The surface this binder covers is a largely hydrophobic patch, formed by a few helices and the edge of a strand, with polar and charged residues around its rim. It belongs to a phosphomevalonate dehydratase small subunit-like domain-containing protein from Thermoprotei. The binder is a three-helix minibinder of 63 residues. All the structures here are computed, and every change in binding reflects a model's assessment of the interface, with nothing measured.

Target sequence: MVIKYRIRTIVEGDVEGKGLVINQAVSFLGDLDPKNGVLLGKYLVKDLILFIPYGKGSTVGSYVIYGLKKYGNSPKAIVMSSADAVTITGCILADIPLFDGLPIEFFKKERMIERVRIKDNICEVFE

Starting binder: QKELDEEEARKLLEQLEEILIRKAGGNEVLIKAVKEFINGLETSEELEFMYEGLKEIVEAERQ

Here is the predicted structure of the unmutated complex.
Amino acid sequence: MVIKYRIRTIVEGDVEGKGLVINQAVSFLGDLDPKNGVLLGKYLVKDLILFIPYGKGSTVGSYVIYGLKKYGNSPKAIVMSSADAVTITGCILADIPLFDGLPIEFFKKERMIERVRIKDNICEVFE
Amino acid sequence: QKELDEEEARKLLEQLEEILIRKAGGNEVLIKAVKEFINGLETSEELEFMYEGLKEIVEAERQ
């Protein structure tokens, strides 16, 4: 089944790949280890399209996101319900495509998505 | 323990802002986010923590 969502493009990039949906706010400083590419102590984010409802916490989080690029562990993109300045700035520094505008209900269950495609302000979710 | 020079820190933040605004490419959403980020750093103790890392970013982008 495919569901199409209209999203807002914040940092451009057409991407396709597997998705990882997180069902809680993420503190990039506290929850992301950029050197090892590990989110929440358990998910390797490299090359995934990462769905996070929203971020929280310190402005240091932008530097932690930049660390993903520095250590070669970048996700293909980040997609949010509502993006914040810390995440936006981190993605600018790291050249990570960033989108928001997904309904909060999308994030209600933590899960893997076998195929996601993002182009022209449309996020297609195949699950 | 080195105390952060306020003049040097201000110049670093100006350089960082310039780089980020250039990367924003005239996109008003990105420019607004960059200005919020820089303003937040300017008024926080986190700048001392991040200073050397931010210096590293600025130097890398100036090449």
């Amino acid at each position: 089944m495919v569901i199409k969502y209209r999203i807002r493009t914040i940092v451009e990039g057409d991407v396709e790949g597997k998705g990882l949906v997180i069902n809680q706010a993420v503190s990039f400083l506290g929850d992301l280890d950029p050197k090892n590419g590990v989110l929440l102590g358990k998910y390797l984010v490299k090359d995934l399209i990462l769905f996070i409802p929203y971020g929280k916490g310190s402005t240091v989080g932008s530097y932690v996101i930049y660390g993903l690029k520095k250590y070669g562990n970048s996700p293909k993109a980040i997609v949010m319900s509502s993006a914040d300045a810390v995440t936006i700035t981190g993605c600018i520094l790291a050249d990570i495509p960033l989108f928001d505008g997904l309904p909060i209900e999308f994030f209600k269950k933590e899960r893997m998505i076998e195929r996601v495609r993002i182009k022209d302000n449309i996020c297609e979710v195949f699950e | 323990q080195k105390e952060l020079d306020e003049e040097e820190a201000r110049k670093l933040l100006e350089q960082l802002e310039e780089i980020l605004i250039r990367k924003a490419g005239g996109n008003e959403v990105l420019i607004k986010a960059v200005k919020e980020f820089i303003n937040g750093l300017e008024t926080s103790e986190e700048l001392e923590f991040m200073y050397e890392g931010l210096k590293e970013i600025v130097e890398a982008e100036r090449q």

At the outset, the binder's first helix rests L20 and K23 on the target around I92. Its second helix runs from the target's I10 past A85 to T59, and its third covers V60, Y63 and Y66. Each mutant is compared with the parent sequence, meaning the best design so far.

## K23M, L30F and E46D

What's the likely effect of K23M, L30F and E46D? A predicted loss in binding. M23 still touches the target's I92, the larger F30 adds V11 to its contacts, and D46 keeps hydrogen bonds to S58 and T59 but loses the one to T59's backbone. The binder's L20 also slips off I92. No single mutation can be blamed.

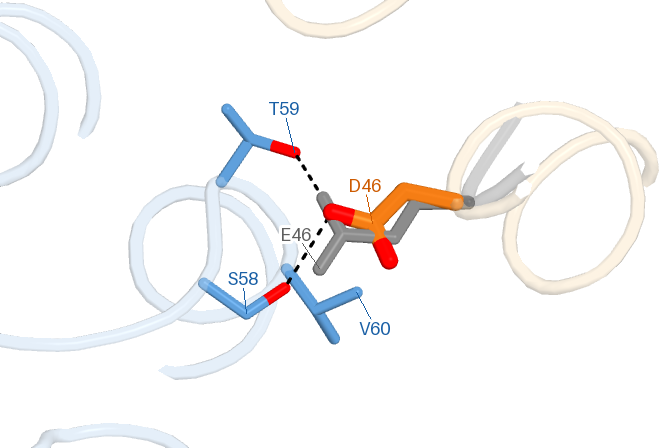
E46D beside the target's S58, T59 and V60, with the old side chain in gray, the new one in orange and target residues in blue. Throughout, dashed lines are the polar contacts of just the one model drawn; the text follows the consensus of the predictions, so the two can differ.

## K2R, N27S and I57V

Could K2R, N27S and I57V boost affinity? No, predicted binding stays level. Position 2 makes no steady contact, and N27 only grazes the target's I10. The shorter V57 gives up L93 but holds Y63 and Y66, which appears to be enough.

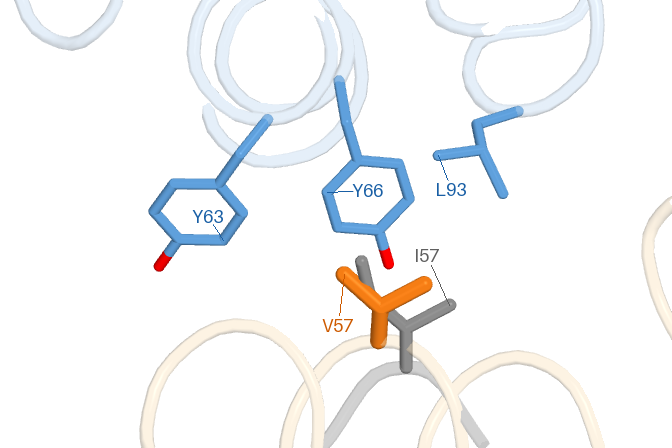
I57V with the target's Y63, Y66 and L93.

## E46I

Would E46I make the binder better? Probably not; it looks unchanged. Isoleucine cannot form the glutamate's hydrogen bonds to the target's S58 and T59, and it loses steady contact altogether. The binder's L41 and E45 now meet T59 and V60, respectively, which may compensate.

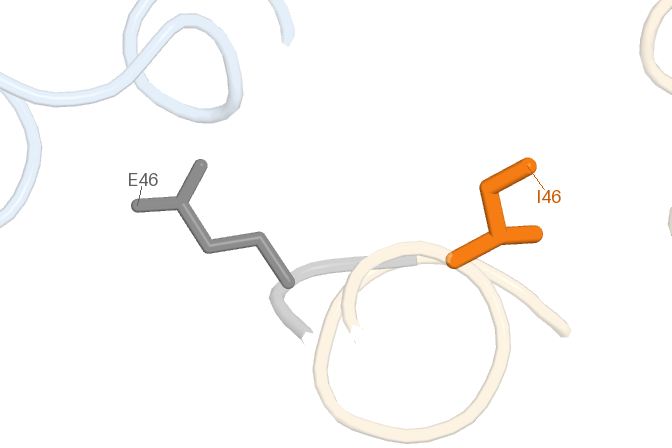
E46I, with the old binder laid onto the new pose and no target residue close enough to draw.

## L30T, A33Q and F37A

How does the L30T, A33Q, F37A mutant stack up against the parent sequence? It is predicted to fall behind. T30 gains a hydrogen bond to the backbone of the target's I10 but loses I92, and Q33 loses A85. A37 touches only A85, where the phenylalanine ring covered T59, S62 and T89. That lost packing is a plausible cause.

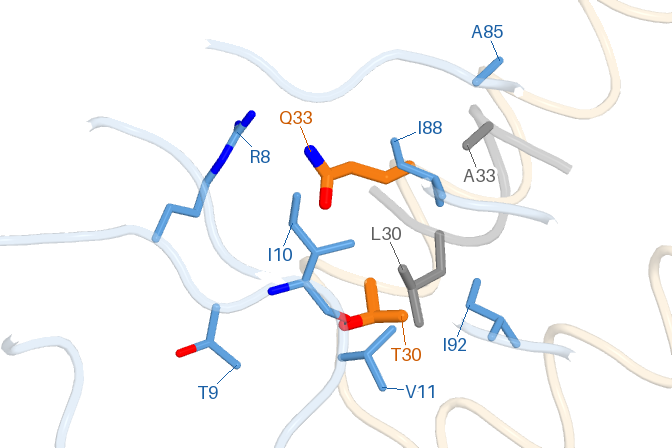
L30T and A33Q near the target's I10, A85, I88 and I92.

## N27H, F49I and I57M

Is the N27H, F49I, I57M mutant worse at binding? Yes, according to the model. H27 finds no steady partner, I49 no longer reaches the target's V60, and M57 lets go of Y63. The third helix's thinner hydrophobic coverage may explain the decline.

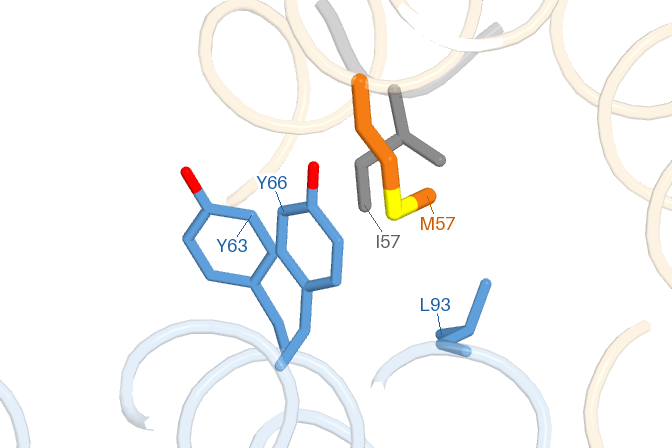
I57M with the target's Y63, Y66 and L93.

## E36A

What's the likely effect of E36A? No real change in predicted binding. The glutamate leans on the target's A85 without forming a salt bridge, and alanine just brushes it. This contact seems to contribute little.

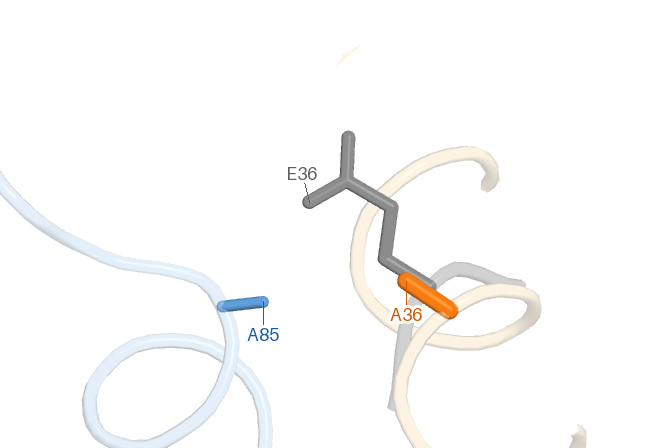
E36A next to the target's A85.

## G40K and E46D

Could G40K and E46D boost affinity? Yes, the model predicts a large gain, and this mutant becomes the parent sequence. Lysine packs against the target's T59, where glycine made no steady contact. D46 preserves the glutamate's hydrogen bonds to S58 and T59, this time including the backbone one.

Lysine also suits a helix better than glycine, and aspartate has less flexibility to lose on binding than glutamate. Either could help, though the earlier loss shows that E46D guarantees nothing.

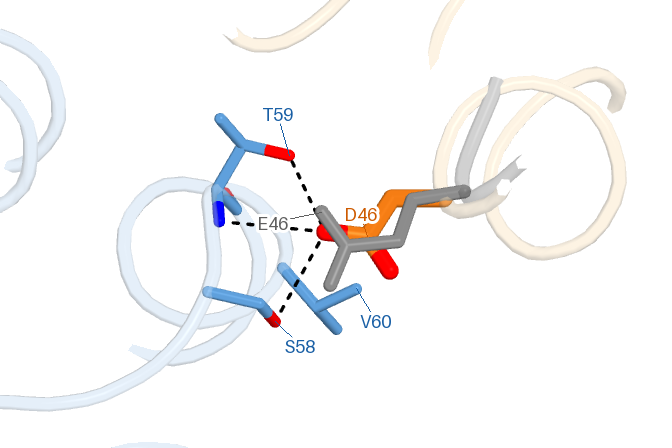
E46D with the target's S58, T59 and V60.

## I21V, L30A and K40Q

Would I21V, L30A and K40Q make the binder better? Probably, yes: predicted binding improves, and all three are carried forward. Position 21 has no steady target contact, while A30 and Q40 touch more lightly than the residues they replace.

The new contacts form nearby. The binder's N27 hydrogen-bonds to the backbone of the target's T9, and V29 settles on R8 and I10, although E56 loses its salt bridge to K70. A smaller residue at 30 may let this end of the helix approach the strand.

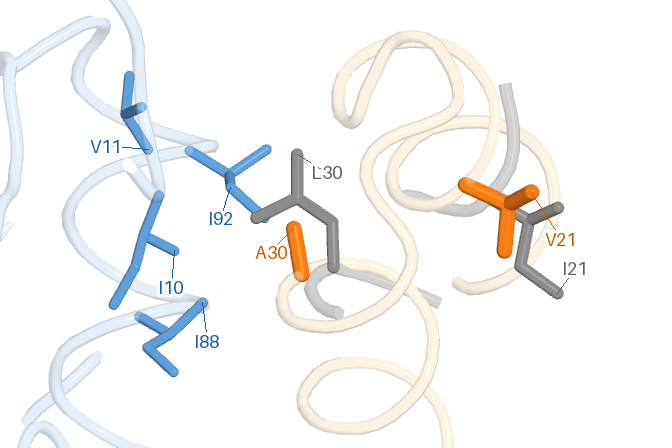
L30A and I21V, shown with the target's I10, V11, I88 and I92.

## K23F, A30Y and G53I

How does the K23F, A30Y, G53I mutant compare with the parent sequence? It is predicted to be far behind, and the model cannot place it on the target with confidence. Phenylalanine cannot keep K23's salt bridge to the target's D95, and bulky residues replace small ones facing I10 and Y63. Crowding is possible, but there is no reliable structure to show it.

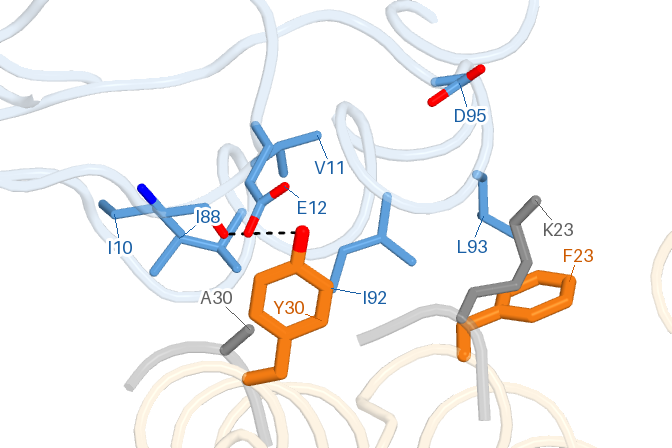
A30Y and K23F, shown with the target's I10, I88, I92 and D95.

## V29A and D46K

Is the V29A, D46K mutant worse at binding? Yes, it is predicted to be. A29 loses the target's I10 and only skims R8 and I88. K46 still meets V60 but makes none of the aspartate's hydrogen bonds. Both ends of the interface appear to loosen, even though the binder's E56 regains K70.

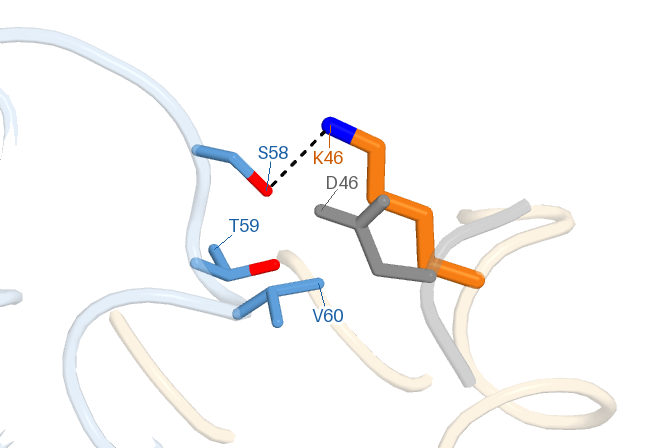
D46K with the target's S58, T59 and V60.

## S44V and D46P

What's the likely effect of S44V and D46P? A large predicted loss. Neither new residue keeps steady contact, so the hydrogen bonds to the target's S58 and T59 vanish, and the binder's M50 leaves T59. Since isoleucine is tolerated at 46 in the starting design, missing bonds may not be the whole story. Proline and valine could also disturb the turn into the third helix.

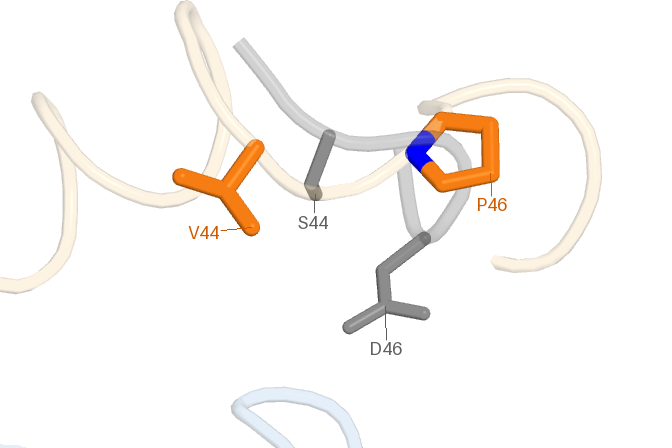
D46P and S44V, with the old binder laid onto the new pose and no target residue near enough to draw.

## A30V, F37V and D46Y

Could A30V, F37V and D46Y boost affinity? No, binding likely stays level. V30 sits against the target's I10, I88 and I92, while V37 keeps T59 and T89 and adds A85 and V86. Y46 retains only V60. The added hydrophobic packing may offset the hydrogen bonds lost at 46.

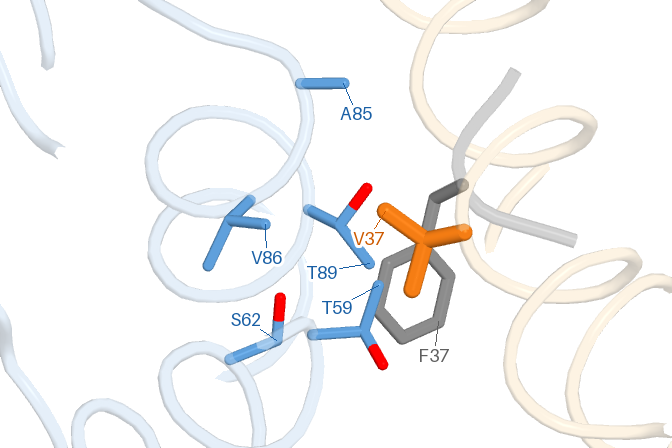
F37V among the target's T59, S62, A85, V86 and T89.

## N27Y, V29Q and S44D

Would N27Y, V29Q and S44D make the binder better? Probably not; predicted binding is worse. Y27 trades a hydrogen bond to the backbone of the target's T9 for one to E12. Q29 stays on R8 and I10, and D44 adds a hydrogen bond to T59. These contacts look reasonable and do not explain the loss.

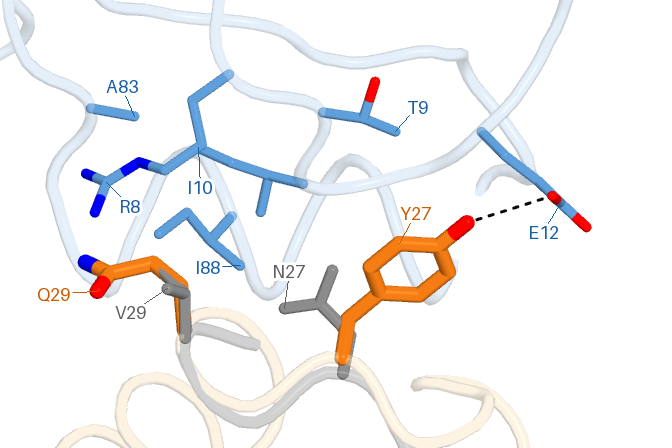
V29Q and N27Y beside the target's R8, T9, I10 and E12.

## L12V, V29I and G53P

How does the L12V, V29I, G53P mutant stack up? It is roughly level in the predictions. Position 12 lies off the interface, and I29 covers the target's R8 and I10 as valine does. P53 packs on Y63, with no net penalty despite proline's tendency to bend helices.

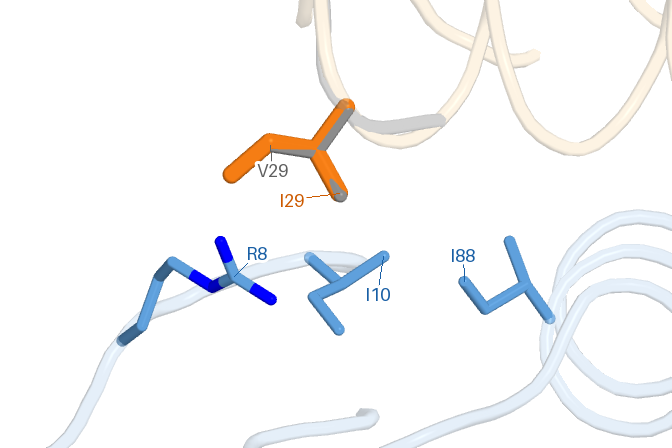
V29I with the target's R8, I10 and I88.

## K23L and M50E

Is the K23L, M50E mutant worse at binding? Yes, the model expects so. L23 keeps the target's I92 but forfeits the salt bridge to D95. E50 holds only Y63, where methionine also covered T59 and V60, and the binder's F49 and L20 lose contacts too. A charged side chain probably sits poorly on this hydrophobic stretch, though either mutation could be responsible.

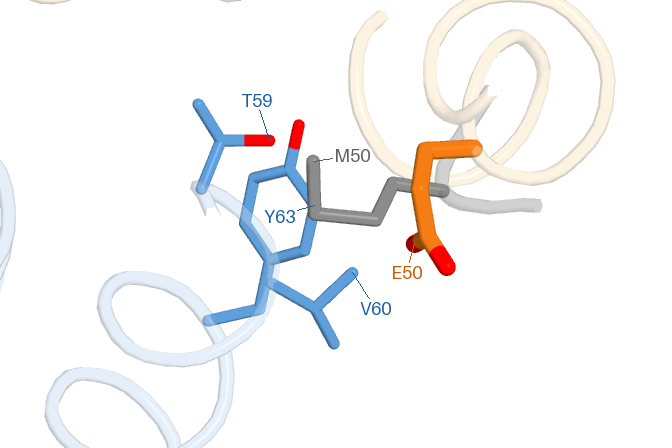
M50E with the target's T59, V60 and Y63.

## V29T and V34I

What's the likely effect of V29T and V34I? Likely no real change. Threonine, shaped much like valine, keeps the packing on the target's R8 and I10 and adds a hydrogen bond to R8. I34 sits more firmly on I92. Neither addition brings a predicted benefit.

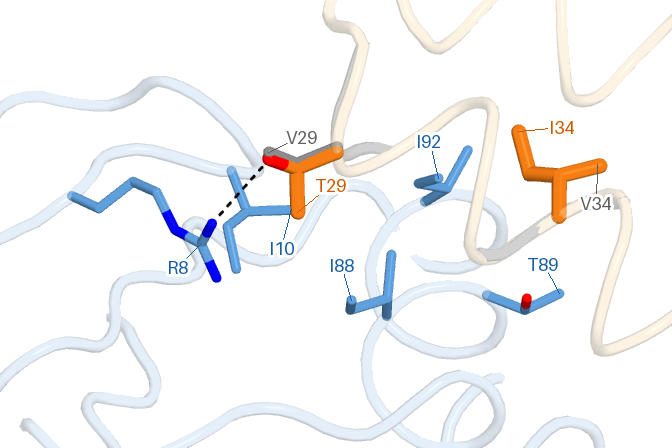
V29T and V34I near the target's R8, I10, T89 and I92.

## F37G

Could F37G boost affinity? No, it likely reduces binding. Glycine abandons the target's T59, S62 and T89, and the binder's V29, E36 and D46 each lose some hold as well. This lone mutation shows that position 37 matters, probably because it fills the middle of the interface, although glycine may also weaken the helix.

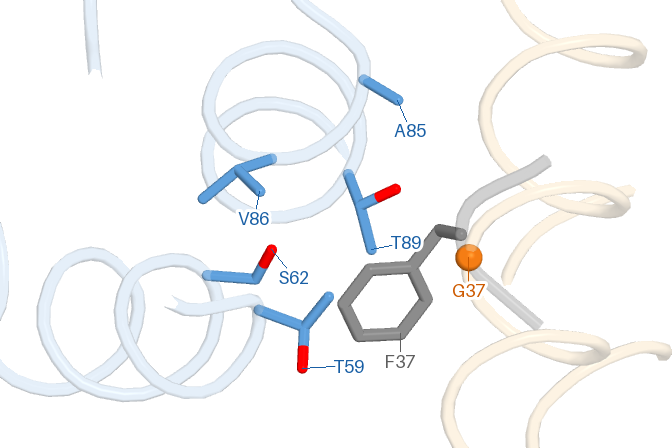
F37G with the target's T59, S62, A85, V86 and T89.

## F37R and G53N

Would F37R and G53N make the binder better? Probably not; it looks much worse in the model. R37 reaches the target's T59 and T89 and hydrogen-bonds to T59's backbone, while N53 meets Y63. However, the binder's M50 loses T59 and Y63, and L20 loses T89. Burying a charge with no acidic partner may be costly, and N53 may displace M50.

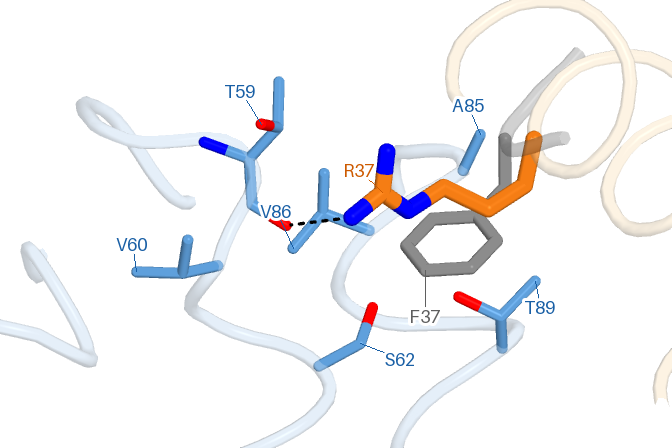
F37R among the target's T59, V60, S62 and T89.

## L20A

How does L20A compare with the parent sequence? It is predicted to come out ahead, and the mutation is kept. Leucine packs on the target's T89, I92 and L93, whereas alanine only grazes I92 and L93. The binder's L16 and K23 now reach L93, suggesting that the smaller residue lets the first helix settle closer. The gain comes even though K23 nears the like-charged K69.

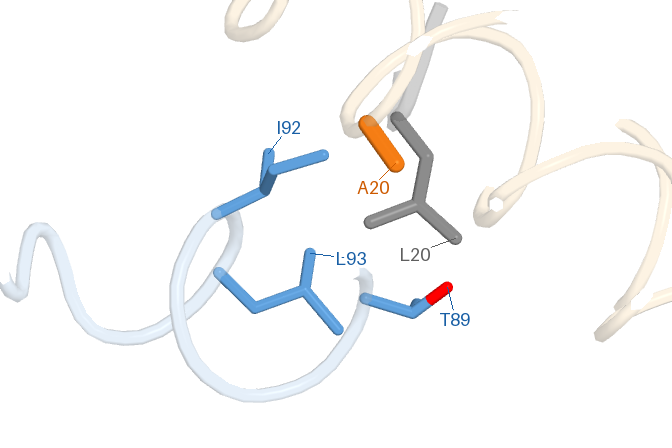
L20A with the target's T89, I92 and L93.

## What this target wants

The best design overall carries L20A, I21V, L30A, G40Q and E46D. Its modelled interface is confident, and it is predicted to bind far better than the starting design.

Final binder: QKELDEEEARKLLEQLEEIAVRKAGGNEVAIKAVKEFINQLETSEDLEFMYEGLKEIVEAERQ

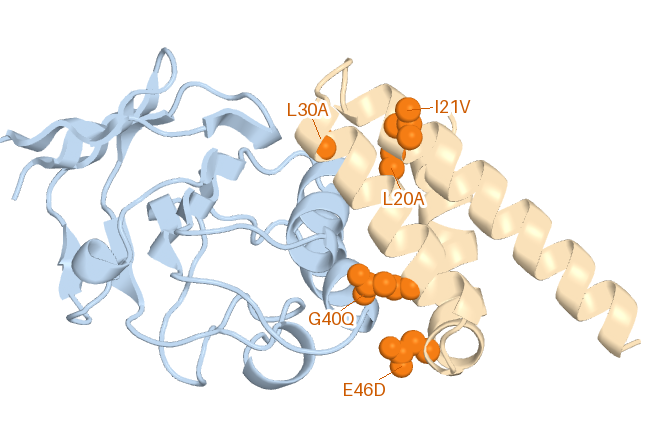
The final complex, with the target in pale blue, the binder in pale orange and the side chains that differ from the start as orange spheres.

The predictions favor a hydrophobic center. The binder's position 37 needs a nonpolar side chain against the target's T59 and T89: phenylalanine serves, and valine holds level alongside other mutations. The binder's F49 and M50 cover V60, while isoleucine or valine at 57 covers Y63 and Y66.

Near the target's I92, the model prefers small residues, with alanine at binder position 20 and, less certainly, at 30. Along the target's strand, it favors N27 and a branched residue at 29, whether valine, isoleucine or threonine. At the rim, K23 pairs with the target's D95, and every mutant replacing it fares worse, though always with other mutations. The largest predicted gain pairs a long side chain at 40 with aspartate at 46, both by the target's T59, yet the hydrogen bonds from 46 can be traded for other contacts.

The predictions argue most directly against glycine at 37. Evidence from combined mutations also warns against alanine or arginine there, aromatic rings at 30, glutamate at 50, lysine or proline at 46, and isoleucine or asparagine at 53.